# Reading an antibody interface on plasma kallikrein

Let's begin with the surface our antibody covers, on an Apple domain of human plasma kallikrein. A loop carrying a methionine and an aspartate runs into a strand, with aromatic and aliphatic side chains nearby.

The target sequence: CHSKIYPGVDFGGEELNVTFVKGVNVCQETCTKMIRCQFFTYSLLPEDCKEEKCKCFLRLSMDGSPTRIAYGTQGSSGYSLRLC

Our starting antibody Fv: VH: EVQLLESGGGLVQPGGSLRLSCAASGFTVYRAFLSWVRQAPGKGLEWVSSITNLGGVIYYADSVKGRFTISRDNSKNTLYLQMNSLRAEDTAVYYCARKPPGFDENKKNMEVWGQGTTVTVSS VL: QAVLTQPASLSASPGASASLTCTLRSGINVGEYIIYWYQQKPGSPPQYLLRYISDAFKQQGSGVPSRFSGSKDASANAGILLISGLQSEDEADYYCMIPHENSAVFGGGTKLTVL

Structure prediction before any mutation:
Amino acid sequence: CHSKIYPGVDFGGEELNVTFVKGVNVCQETCTKMIRCQFFTYSLLPEDCKEEKCKCFLRLSMDGSPTRIAYGTQGSSGYSLRLC
Amino acid sequence: EVQLLESGGGLVQPGGSLRLSCAASGFTVYRAFLSWVRQAPGKGLEWVSSITNLGGVIYYADSVKGRFTISRDNSKNTLYLQMNSLRAEDTAVYYCARKPPGFDENKKNMEVWGQGTTVTVSS
Amino acid sequence: QAVLTQPASLSASPGASASLTCTLRSGINVGEYIIYWYQQKPGSPPQYLLRYISDAFKQQGSGVPSRFSGSKDASANAGILLISGLQSEDEADYYCMIPHENSAVFGGGTKLTVL
């Protein structure tokens, strides 16, 4: 089961953790392995990246859906594969 | 078919306690996002508490914090609401609901509400 | 003051359209928020209708007719539930809800009368 990746979109919610990973698919895998993570945003902002790794924001909400969605951002968002 | 059935409501004096149950069928409570919502007579809907899937992050409305406890029993596939230190303003029909995760999911995973159970707090 | 404000009542004729508003408090931008809509008939539990952020991020409830749709009016800072082709069974109370500050906040509800 593959969850769609949404370019240019920030999925807002409660922060569980932030980690540096190499690529949006690794960010999704990290969320999927974390029992409480429901969705994520992988930032491509220069200040959020170093040496080919960028911040992976791991998030949740009370119903598993983003509570806010922002458009026109530098990065990509998606869901935990457990939600598939 | 997905169903939720609340029980455990009744008449109780102020300061008393009740435990509400929400029996689930067609899905497992461990993997679901569940909430309690109440409605006082003649009034609108008021969210009470929620529990997320799996590891279970719990949320409470300010009006019930410290008095109510949400929990679930996976072996009985049942959600609970333990209500202590009850007040007249807790008088309501209490509903349980299952929320769908994400936006891109199949239409099979839709939000469902139970029929409700009535709690009356009266001297 | 209140996070969500709904008019207490609204009337419309059979076959017409009704536009139910859910206005967010100043400081909360409707454009970013998910808005849930529910229908409740007397003596019955609420029924999930739909949720909406944008045309790209929305969901229709199971069995809910397509004549029910969500939108937003950014100038009014409001979510909109549009019911077209009104039928007598659409007479009900309608609630909006948003997740806000780790809570689920309901509006006060709108009683829709079809006459």
């Amino acid at each position: 089961c593959h969850s769609k990746i949404y370019p240019g979109v920030d999925f807002g919610g409660e922060e569980l953790n932030v980690t540096f990973v190499k690529g949006v698919n690794v960010c999704q895998e990290t969320c999927t392995k974390m029992i409480r993570c429901q969705f994520f945003t992988y930032s491509l902002l220069p200040e959020d990246c170093k040496e080919e790794k960028c911040k992976c924001f791991l998030r949740l909400s009370m119903d598993g859906s983003p509570t806010r969605i922002a458009y026109g951002t530098q990065g990509s968002s998606g869901y935990s594969l457990r939600l598939c | 078919e997905v169903q939720l059935l609340e029980s455990g409501g009744g008449l109780v004096q102020p300061g008393g306690s009740l435990r509400l149950s929400c029996a689930a069928s067609g899905f497992t409570v461990y993997r679901a996002f569940l909430s309690w919502v109440r409605q006082a007579p003649g009034k609108g809907l008021e969210w009470v508490s929620s529990i997320t899937n799996l590891g279970g992050v719990i949320y409470y409305a300010d009006s019930v914090k410290g008095r109510f406890t949400i929990s679930r029993d996976n072996s009985k596939n049942t959600l609970y609401l333990q209500m202590n230190s009850l007040r007249a303003e807790d008088t309501a029909v209490y509903y349980c609901a299952r929320k769908p995760p994400g936006f891109d999911e199949n239409k099979k995973n839709m939000e469902v509400w139970g029929q409700g159970t009535t709690v009356t707090v009266s001297s | 003051q209140a996070v969500l404000t709904q008019p207490a009542s609204l009337s419309a004729s059979p076959g017409a359209s009704a536009s139910l508003t859910c206005t967010l408090r100043s400081g909360i931008n409707v454009g970013e928020y998910i808005i849930y809509w529910y229908q409740q008939k007397p003596g019955s539990p609420p029924q999930y209708l739909l949720r909406y952020i944008s045309d790209a991020f929305k969901q229709q409830g199971s069995g809910v007719p397509s004549r029910f749709s969500g939108s937003k009016d950014a100038s009014a800072n409001a979510g909109i539930l549009l019911i077209s082709g009104l039928q007598s069974e659409d007479e009900a109370d309608y609630y909006c809800m948003i997740p806000h500050e780790n809570s689920a906040v309901f509006g006060g509800g709108t009683k829709l009368t079809v006459l």

Antibody residues carry H: for the heavy chain or L: for the light, numbered sequentially along each. Unprefixed residues belong to the target. Every structure here is computed, and every outcome reflects a model's assessment of the interface rather than a measurement. Each round is compared with the working design, the best so far.

## Round 1: Y to K at position H:59, Y to Q at position L:36

This pair ranks worse, so we keep the starting design. H:Y59 hydrogen-bonds to E14 and rests against M62; lysine makes a salt bridge to E14 but leaves M62. Meanwhile, the shorter glutamine loses the hydrogen bond from L:Y36 to D63. Either loss could be responsible.

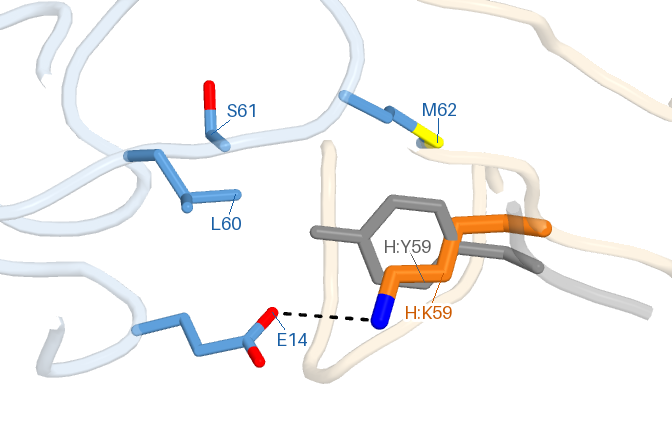
Y to K at position H:59 near E14 and M62, with the old side chain gray, the new orange and target residues blue. Here and below, any dashes link polar atoms that lie close in one sampled model; a bond that most other predictions lack is treated as absent in the text.

## Round 2: E to P at position L:32, I to Y at position L:34

These replacements rank better, and both enter the working design. They sit in the first light-chain CDR and preserve its backbone hydrogen bonds to I69 and T67, although tyrosine gives up isoleucine's packing against T67. Elsewhere, H:L54 reaches L83 and H:F103 reaches Y79. Proline may steady the loop, but we cannot apportion the credit.

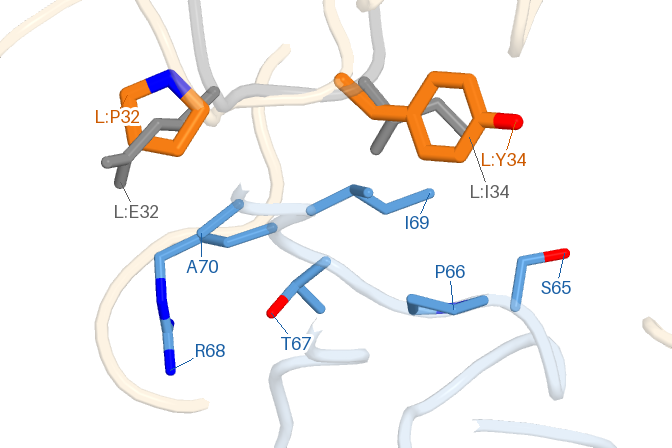
E to P at position L:32 and I to Y at position L:34, beside T67, R68 and I69.

## Round 3: G to F at position H:102, P to E at position L:32

The ranking hardly moves, and we keep neither. In the third heavy-chain CDR, glycine only grazes the target, whereas phenylalanine lies against S65 and Y79 and bonds through its backbone to the target histidine H2. Glutamate preserves proline's contacts. Lost interactions, including a salt bridge from L:R51 to D63, may offset the gains.

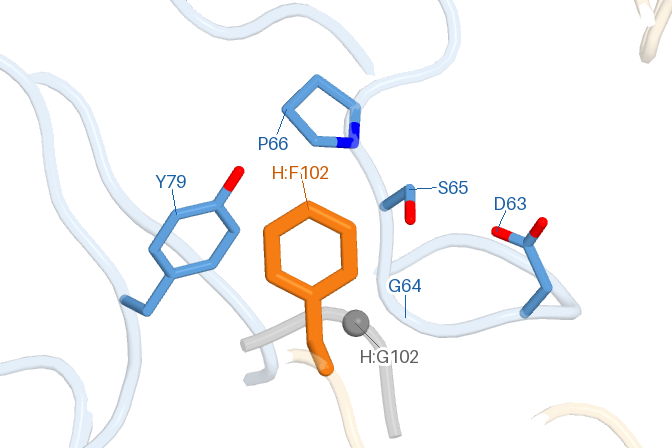
G to F at position H:102, near G64, S65 and Y79.

## Round 4: G to F at position H:102, I to N at position L:53

This combination is predicted to bind far better and becomes the working design. Asparagine, in the second light-chain CDR, retains isoleucine's contact with I69 while its polar amide adds a hydrogen bond to Y71. Phenylalanine merely brushes H2 and L83 here. That points toward asparagine, though the pairing prevents us from isolating it.

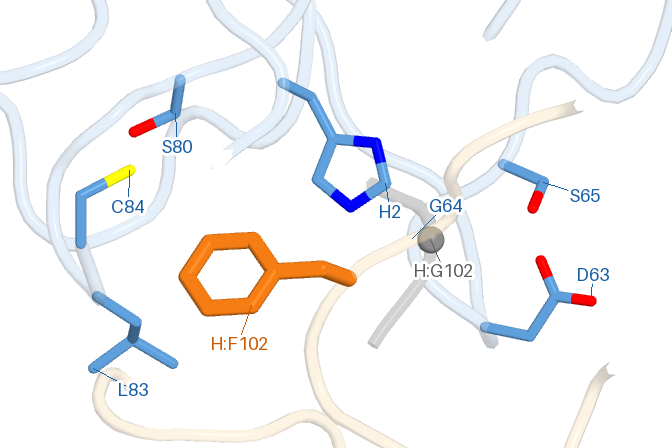
G to F at position H:102, near H2, S65 and L83.

## Round 5: G to A at position H:55, Y to I at position L:34

The variant ranks slightly better, and both replacements carry forward. In the second heavy-chain CDR, alanine's methyl group meets I35, which glycine scarcely reached. The restored isoleucine touches T67 as well as I69, where tyrosine lay against only I69. A snugger nonpolar fit could explain the small gain.

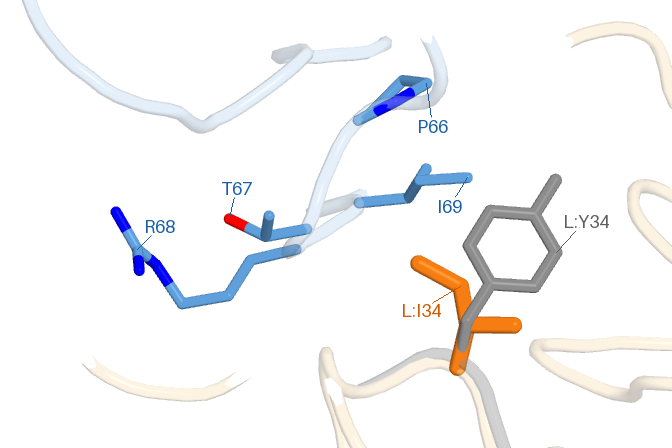
Y to I at position L:34, beside T67 and I69.

## Round 6: S to W at position H:50, F to I at position H:102

Here the design ranks far worse, and we discard it. Isoleucine keeps phenylalanine's partners, H2, Y79 and L83. Tryptophan replaces a small serine against M62 and extends to D63, while H:P101 loses its hold on G64 and S65. Crowding of this target loop is a plausible, unproven cause.

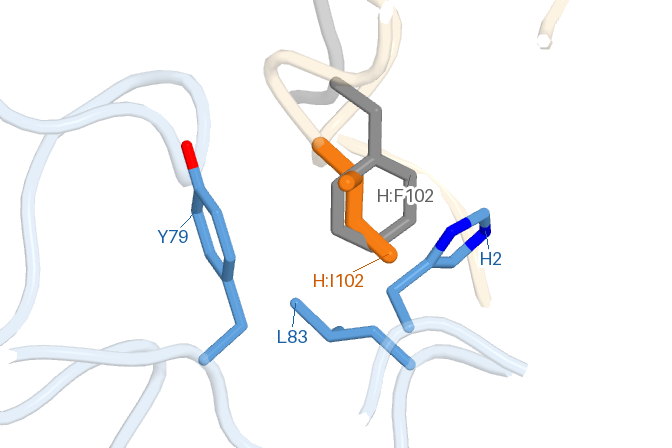
F to I at position H:102, among H2, Y79 and L83.

## Round 7: P to E at position L:32, F to M at position L:57

Predicted binding is far worse, so the working design stands. Glutamate maintains the contacts with R68 and I69. L:F57 spreads its ring across Y6, F11, I69 and Y71, but methionine reaches only F11 and I69. A flexible chain may cover this largely aromatic patch less well than a flat ring.

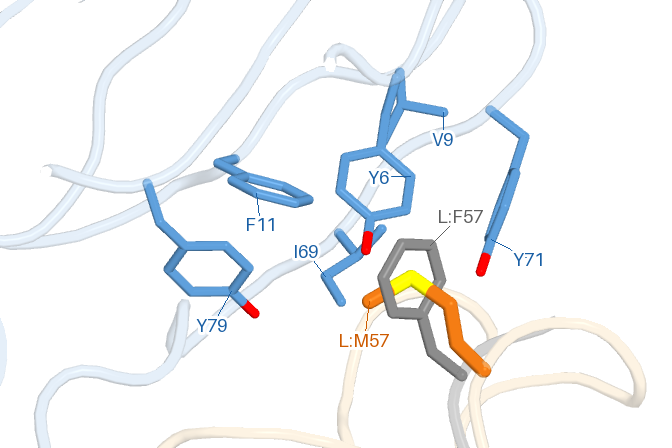
F to M at position L:57, near Y6, F11, I69 and Y71.

## Round 8: F to G at position H:102, N to F at position L:53

This pair underperforms in silico by a wide margin and is dropped. Glycine surrenders the packing against H2, Y79 and L83, gaining a backbone bond to S65. L:F53 touches I69 and Y71 but cannot supply asparagine's hydrogen bond. Nonpolar contact may be a poor substitute there, though both replacements could contribute.

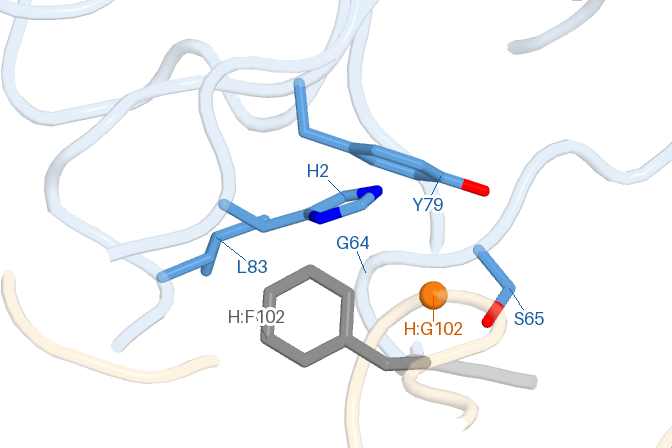
F to G at position H:102, near H2, S65, Y79 and L83.

## Round 9: F to N at position H:102, F to E at position H:103

The result ranks worse, and both phenylalanines stay. Asparagine holds Y79 but releases H2 and L83. Glutamate, replacing a ring that makes little contact, hydrogen-bonds to Y79 and, through its backbone, to H2. Neighboring H:P101 and H:D104 lose their hydrogen bonds, however, and the new polar contacts may not repay the cost of shedding water.

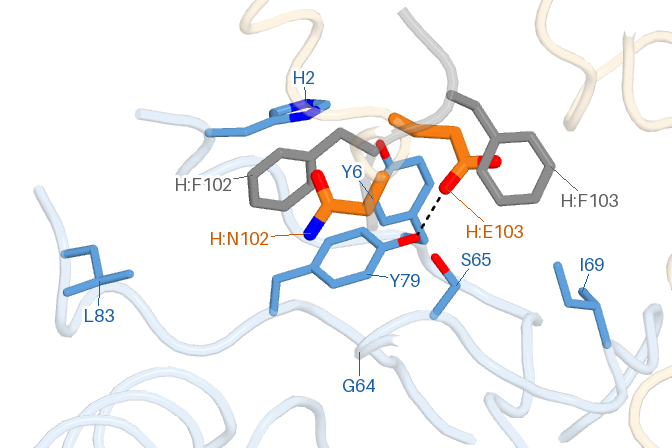
F to N at position H:102 and F to E at position H:103, near H2, Y79 and L83.

## Round 10: N to I at position L:53, P to K at position L:99

We get worse predicted binding and keep neither replacement. Isoleucine stays against I69 but forfeits the Y71 hydrogen bond. In the third light-chain CDR, proline touches only T67; lysine adds M62, a salt bridge to D63 and bonds to the S65 and P66 backbone. The lost bond, or the cost of burying a charge, may outweigh those additions.

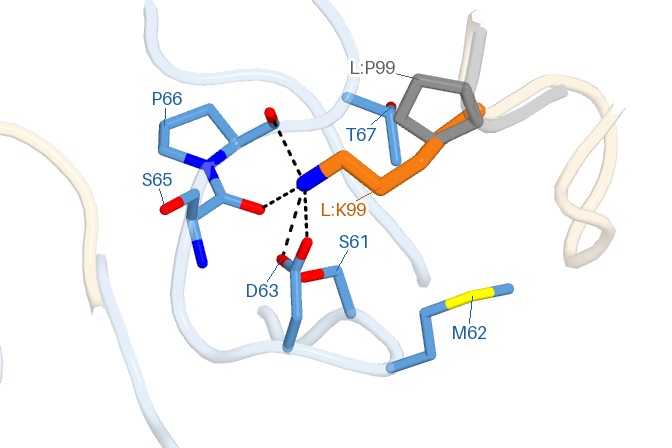
P to K at position L:99, beside M62, D63, S65, P66 and T67.

## Round 11: F to G at position H:102, F to M at position L:57

Together these underperform in silico, leaving the working design unchanged. Glycine again trades H2, Y79 and L83 for a backbone bond to S65. Methionine holds Y6, F11 and I69 this time, but misses Y71. With aromatic packing reduced on both chains, either site could account for the decline.

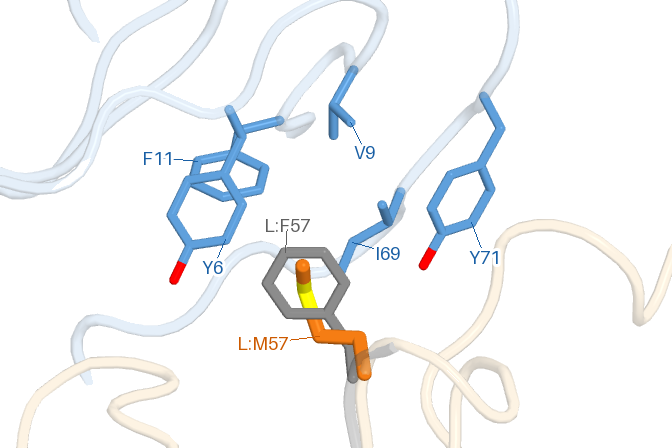
F to M at position L:57, beside Y6, F11, I69 and Y71.

## Round 12: F to Q at position H:33, F to Y at position H:102

This variant ranks about the same and is not adopted. In the first heavy-chain CDR, glutamine keeps D63 and G64 but leaves Q38 and L83. Tyrosine retains H2 and Y79, also leaving L83. A new hydrogen bond from H:R31 to the L83 backbone may compensate.

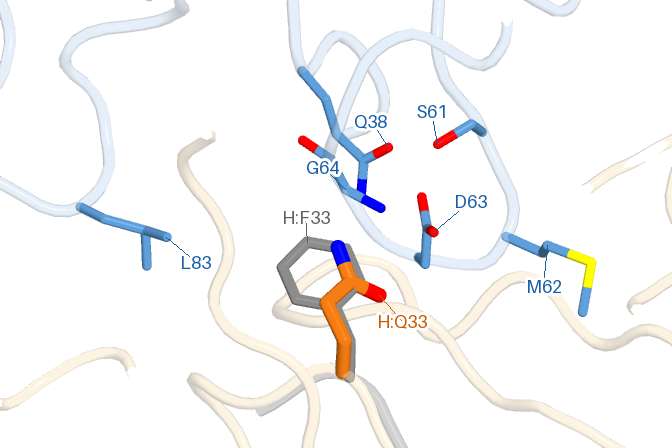
F to Q at position H:33, near Q38, D63, G64 and L83.

## Round 13: F to G at position H:102, P to V at position L:99

Predicted binding is essentially unchanged, so we stay with the working design. Glycine loses the ring's contacts but forms backbone bonds to G64 and S65. Valine keeps T67 and adds nonpolar contact with M62. In this combination, at least, the ring at H:102 appears dispensable.

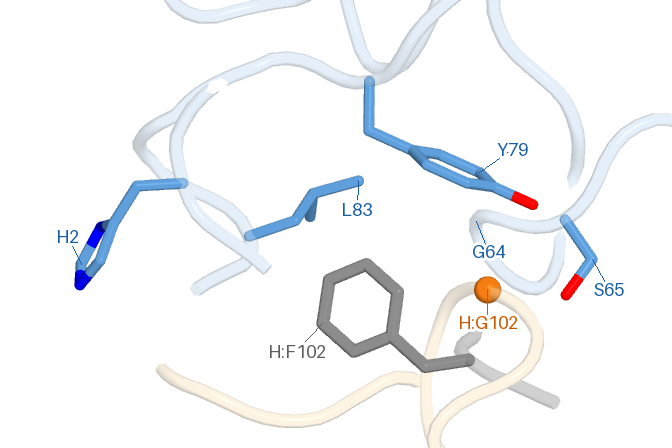
F to G at position H:102, near H2, G64, S65 and Y79.

## Round 14: P to V at position H:101, F to M at position L:57

The pair ranks level with the working design, which we retain. Valine reproduces proline's contact with G64 and backbone bond to S65. Notice that methionine now covers Y6, F11, I69 and Y71, just as phenylalanine does. Both methionine variants that ranked lower missed Y71, suggesting that coverage matters more than the ring itself.

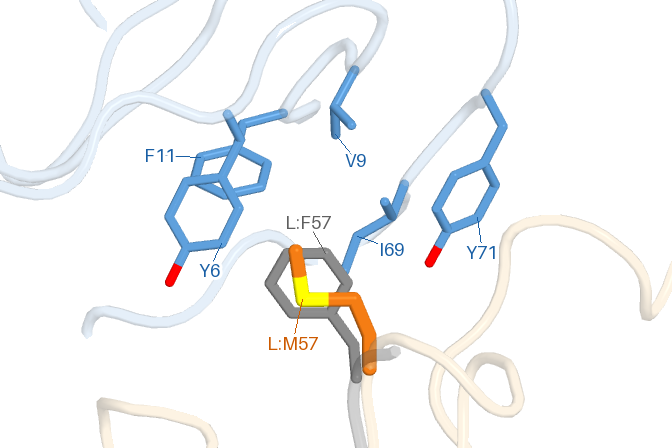
F to M at position L:57, among Y6, F11, I69 and Y71.

## Round 15: P to L at position L:32, P to L at position L:99

These leucines perform comparably in silico, and neither carries forward. L:L32 keeps the R68 contact and backbone bond to I69, adding A70. L:L99 extends from T67 to M62 and D63. Elsewhere, H:D104 loses its bond to H2 and L:I34 leaves T67, so gains and losses may cancel.

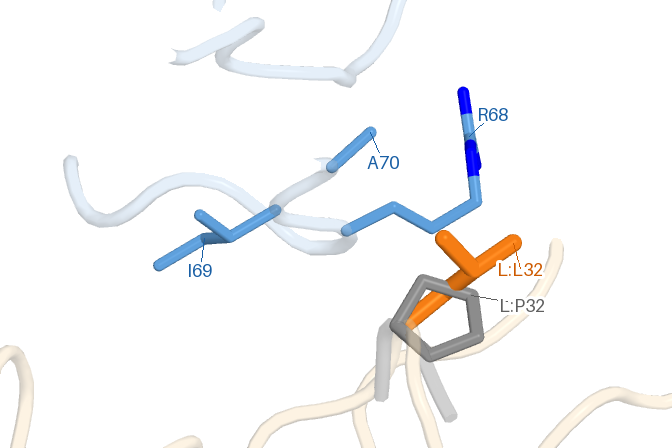
P to L at position L:32, beside R68, I69 and A70.

## Round 16: P to Y at position H:100, P to F at position L:32

We see no real shift in rank and keep both prolines. Tyrosine, like the proline it replaces, hardly reaches the target. Phenylalanine adds A70 while preserving the R68 contact and I69 backbone bond. A main-chain interaction can survive many side chains, which may explain the tolerance at L:32.

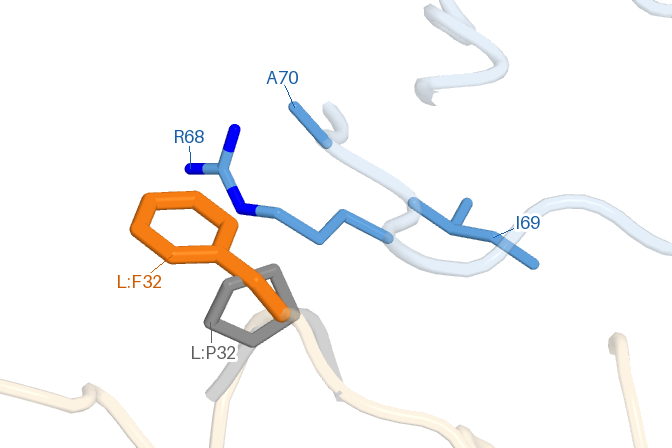
P to F at position L:32, beside R68, I69 and A70.

## Round 17: Y to N at position H:59, S to V at position L:103

This design is predicted to bind worse, and we set it aside. The short asparagine loses tyrosine's hydrogen bond to E14 and most of its contact with M62. At L:103, serine and valine alike only skim M62. Losing the tyrosine is therefore the likelier cause, consistent with round 1.

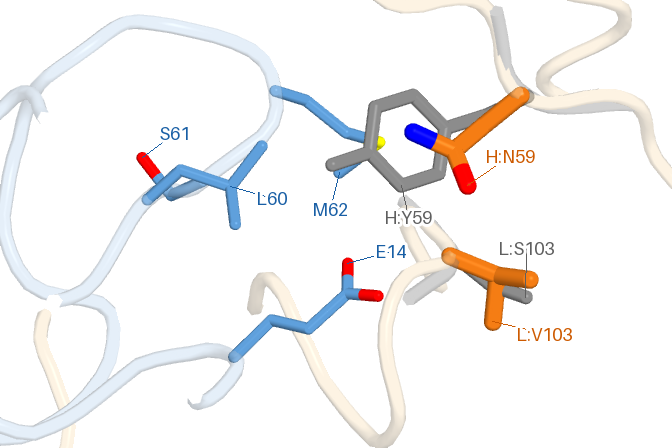
Y to N at position H:59 and S to V at position L:103, near E14 and M62.

## Round 18: F to N at position H:33, P to E at position L:32

The ranking is about even, and the working design stays. Asparagine gives up packing against G64 and L83 but hydrogen-bonds to Q38 and the D63 backbone, apparently a fair exchange. H:R31 again bonds to the L83 backbone. Glutamate preserves proline's interactions with R68 and I69.

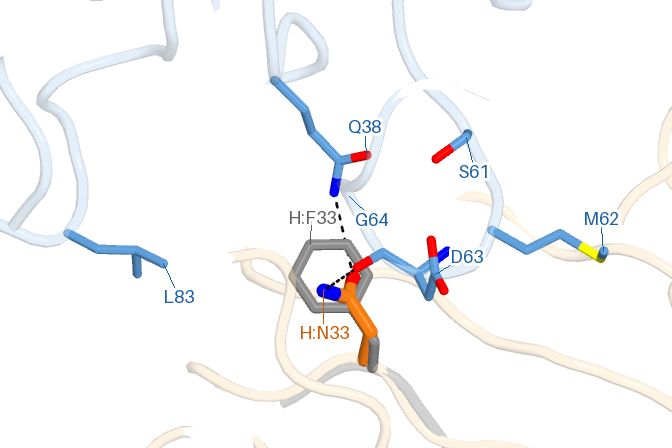
F to N at position H:33, near Q38, D63, G64 and L83.

## What this target wants from a binder

The overall best is the design from round 5, which ranks far better than the start and has a confidently predicted interface. It carries G to A at position H:55, G to F at position H:102, E to P at position L:32 and I to N at position L:53. Position L:34 is back to isoleucine.

Its sequence: VH: EVQLLESGGGLVQPGGSLRLSCAASGFTVYRAFLSWVRQAPGKGLEWVSSITNLAGVIYYADSVKGRFTISRDNSKNTLYLQMNSLRAEDTAVYYCARKPPFFDENKKNMEVWGQGTTVTVSS VL: QAVLTQPASLSASPGASASLTCTLRSGINVGPYIIYWYQQKPGSPPQYLLRYNSDAFKQQGSGVPSRFSGSKDASANAGILLISGLQSEDEADYYCMIPHENSAVFGGGTKLTVL

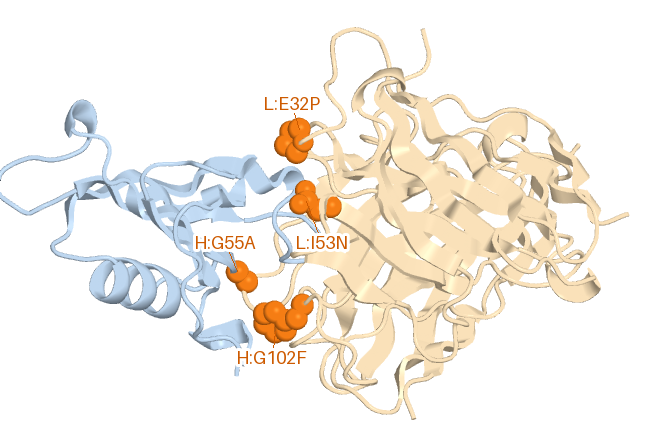
The final complex, with the target pale blue, the binder pale orange and side chains that differ from the start as orange spheres.

So what do we take away? Every round pairs replacements, so lessons about single positions remain inferences. On the light chain, the predictions favor a compact polar side chain at L:53 that touches I69 and hydrogen-bonds to Y71. They also favor broad hydrophobic coverage of Y6, F11, I69 and Y71 from L:57, most reliably by phenylalanine. Along the target strand, L:32 supplies a backbone bond to I69 and accepts varied side chains.

Around the M62 loop, the predictions favor tyrosine at H:59, reaching both E14 and M62, a small residue at H:50, and tyrosine at L:36 to reach D63. H:F102 covers H2, Y79 and L83, though tyrosine or glycine can match it in some combinations, and H:33 tolerates polar amides.

The changes to avoid, by these predictions, are bulk at H:50, purely nonpolar residues at L:53, loss of the H:59 tyrosine and incomplete coverage from L:57. Extra contacts alone, even a new salt bridge, do not guarantee a better rank.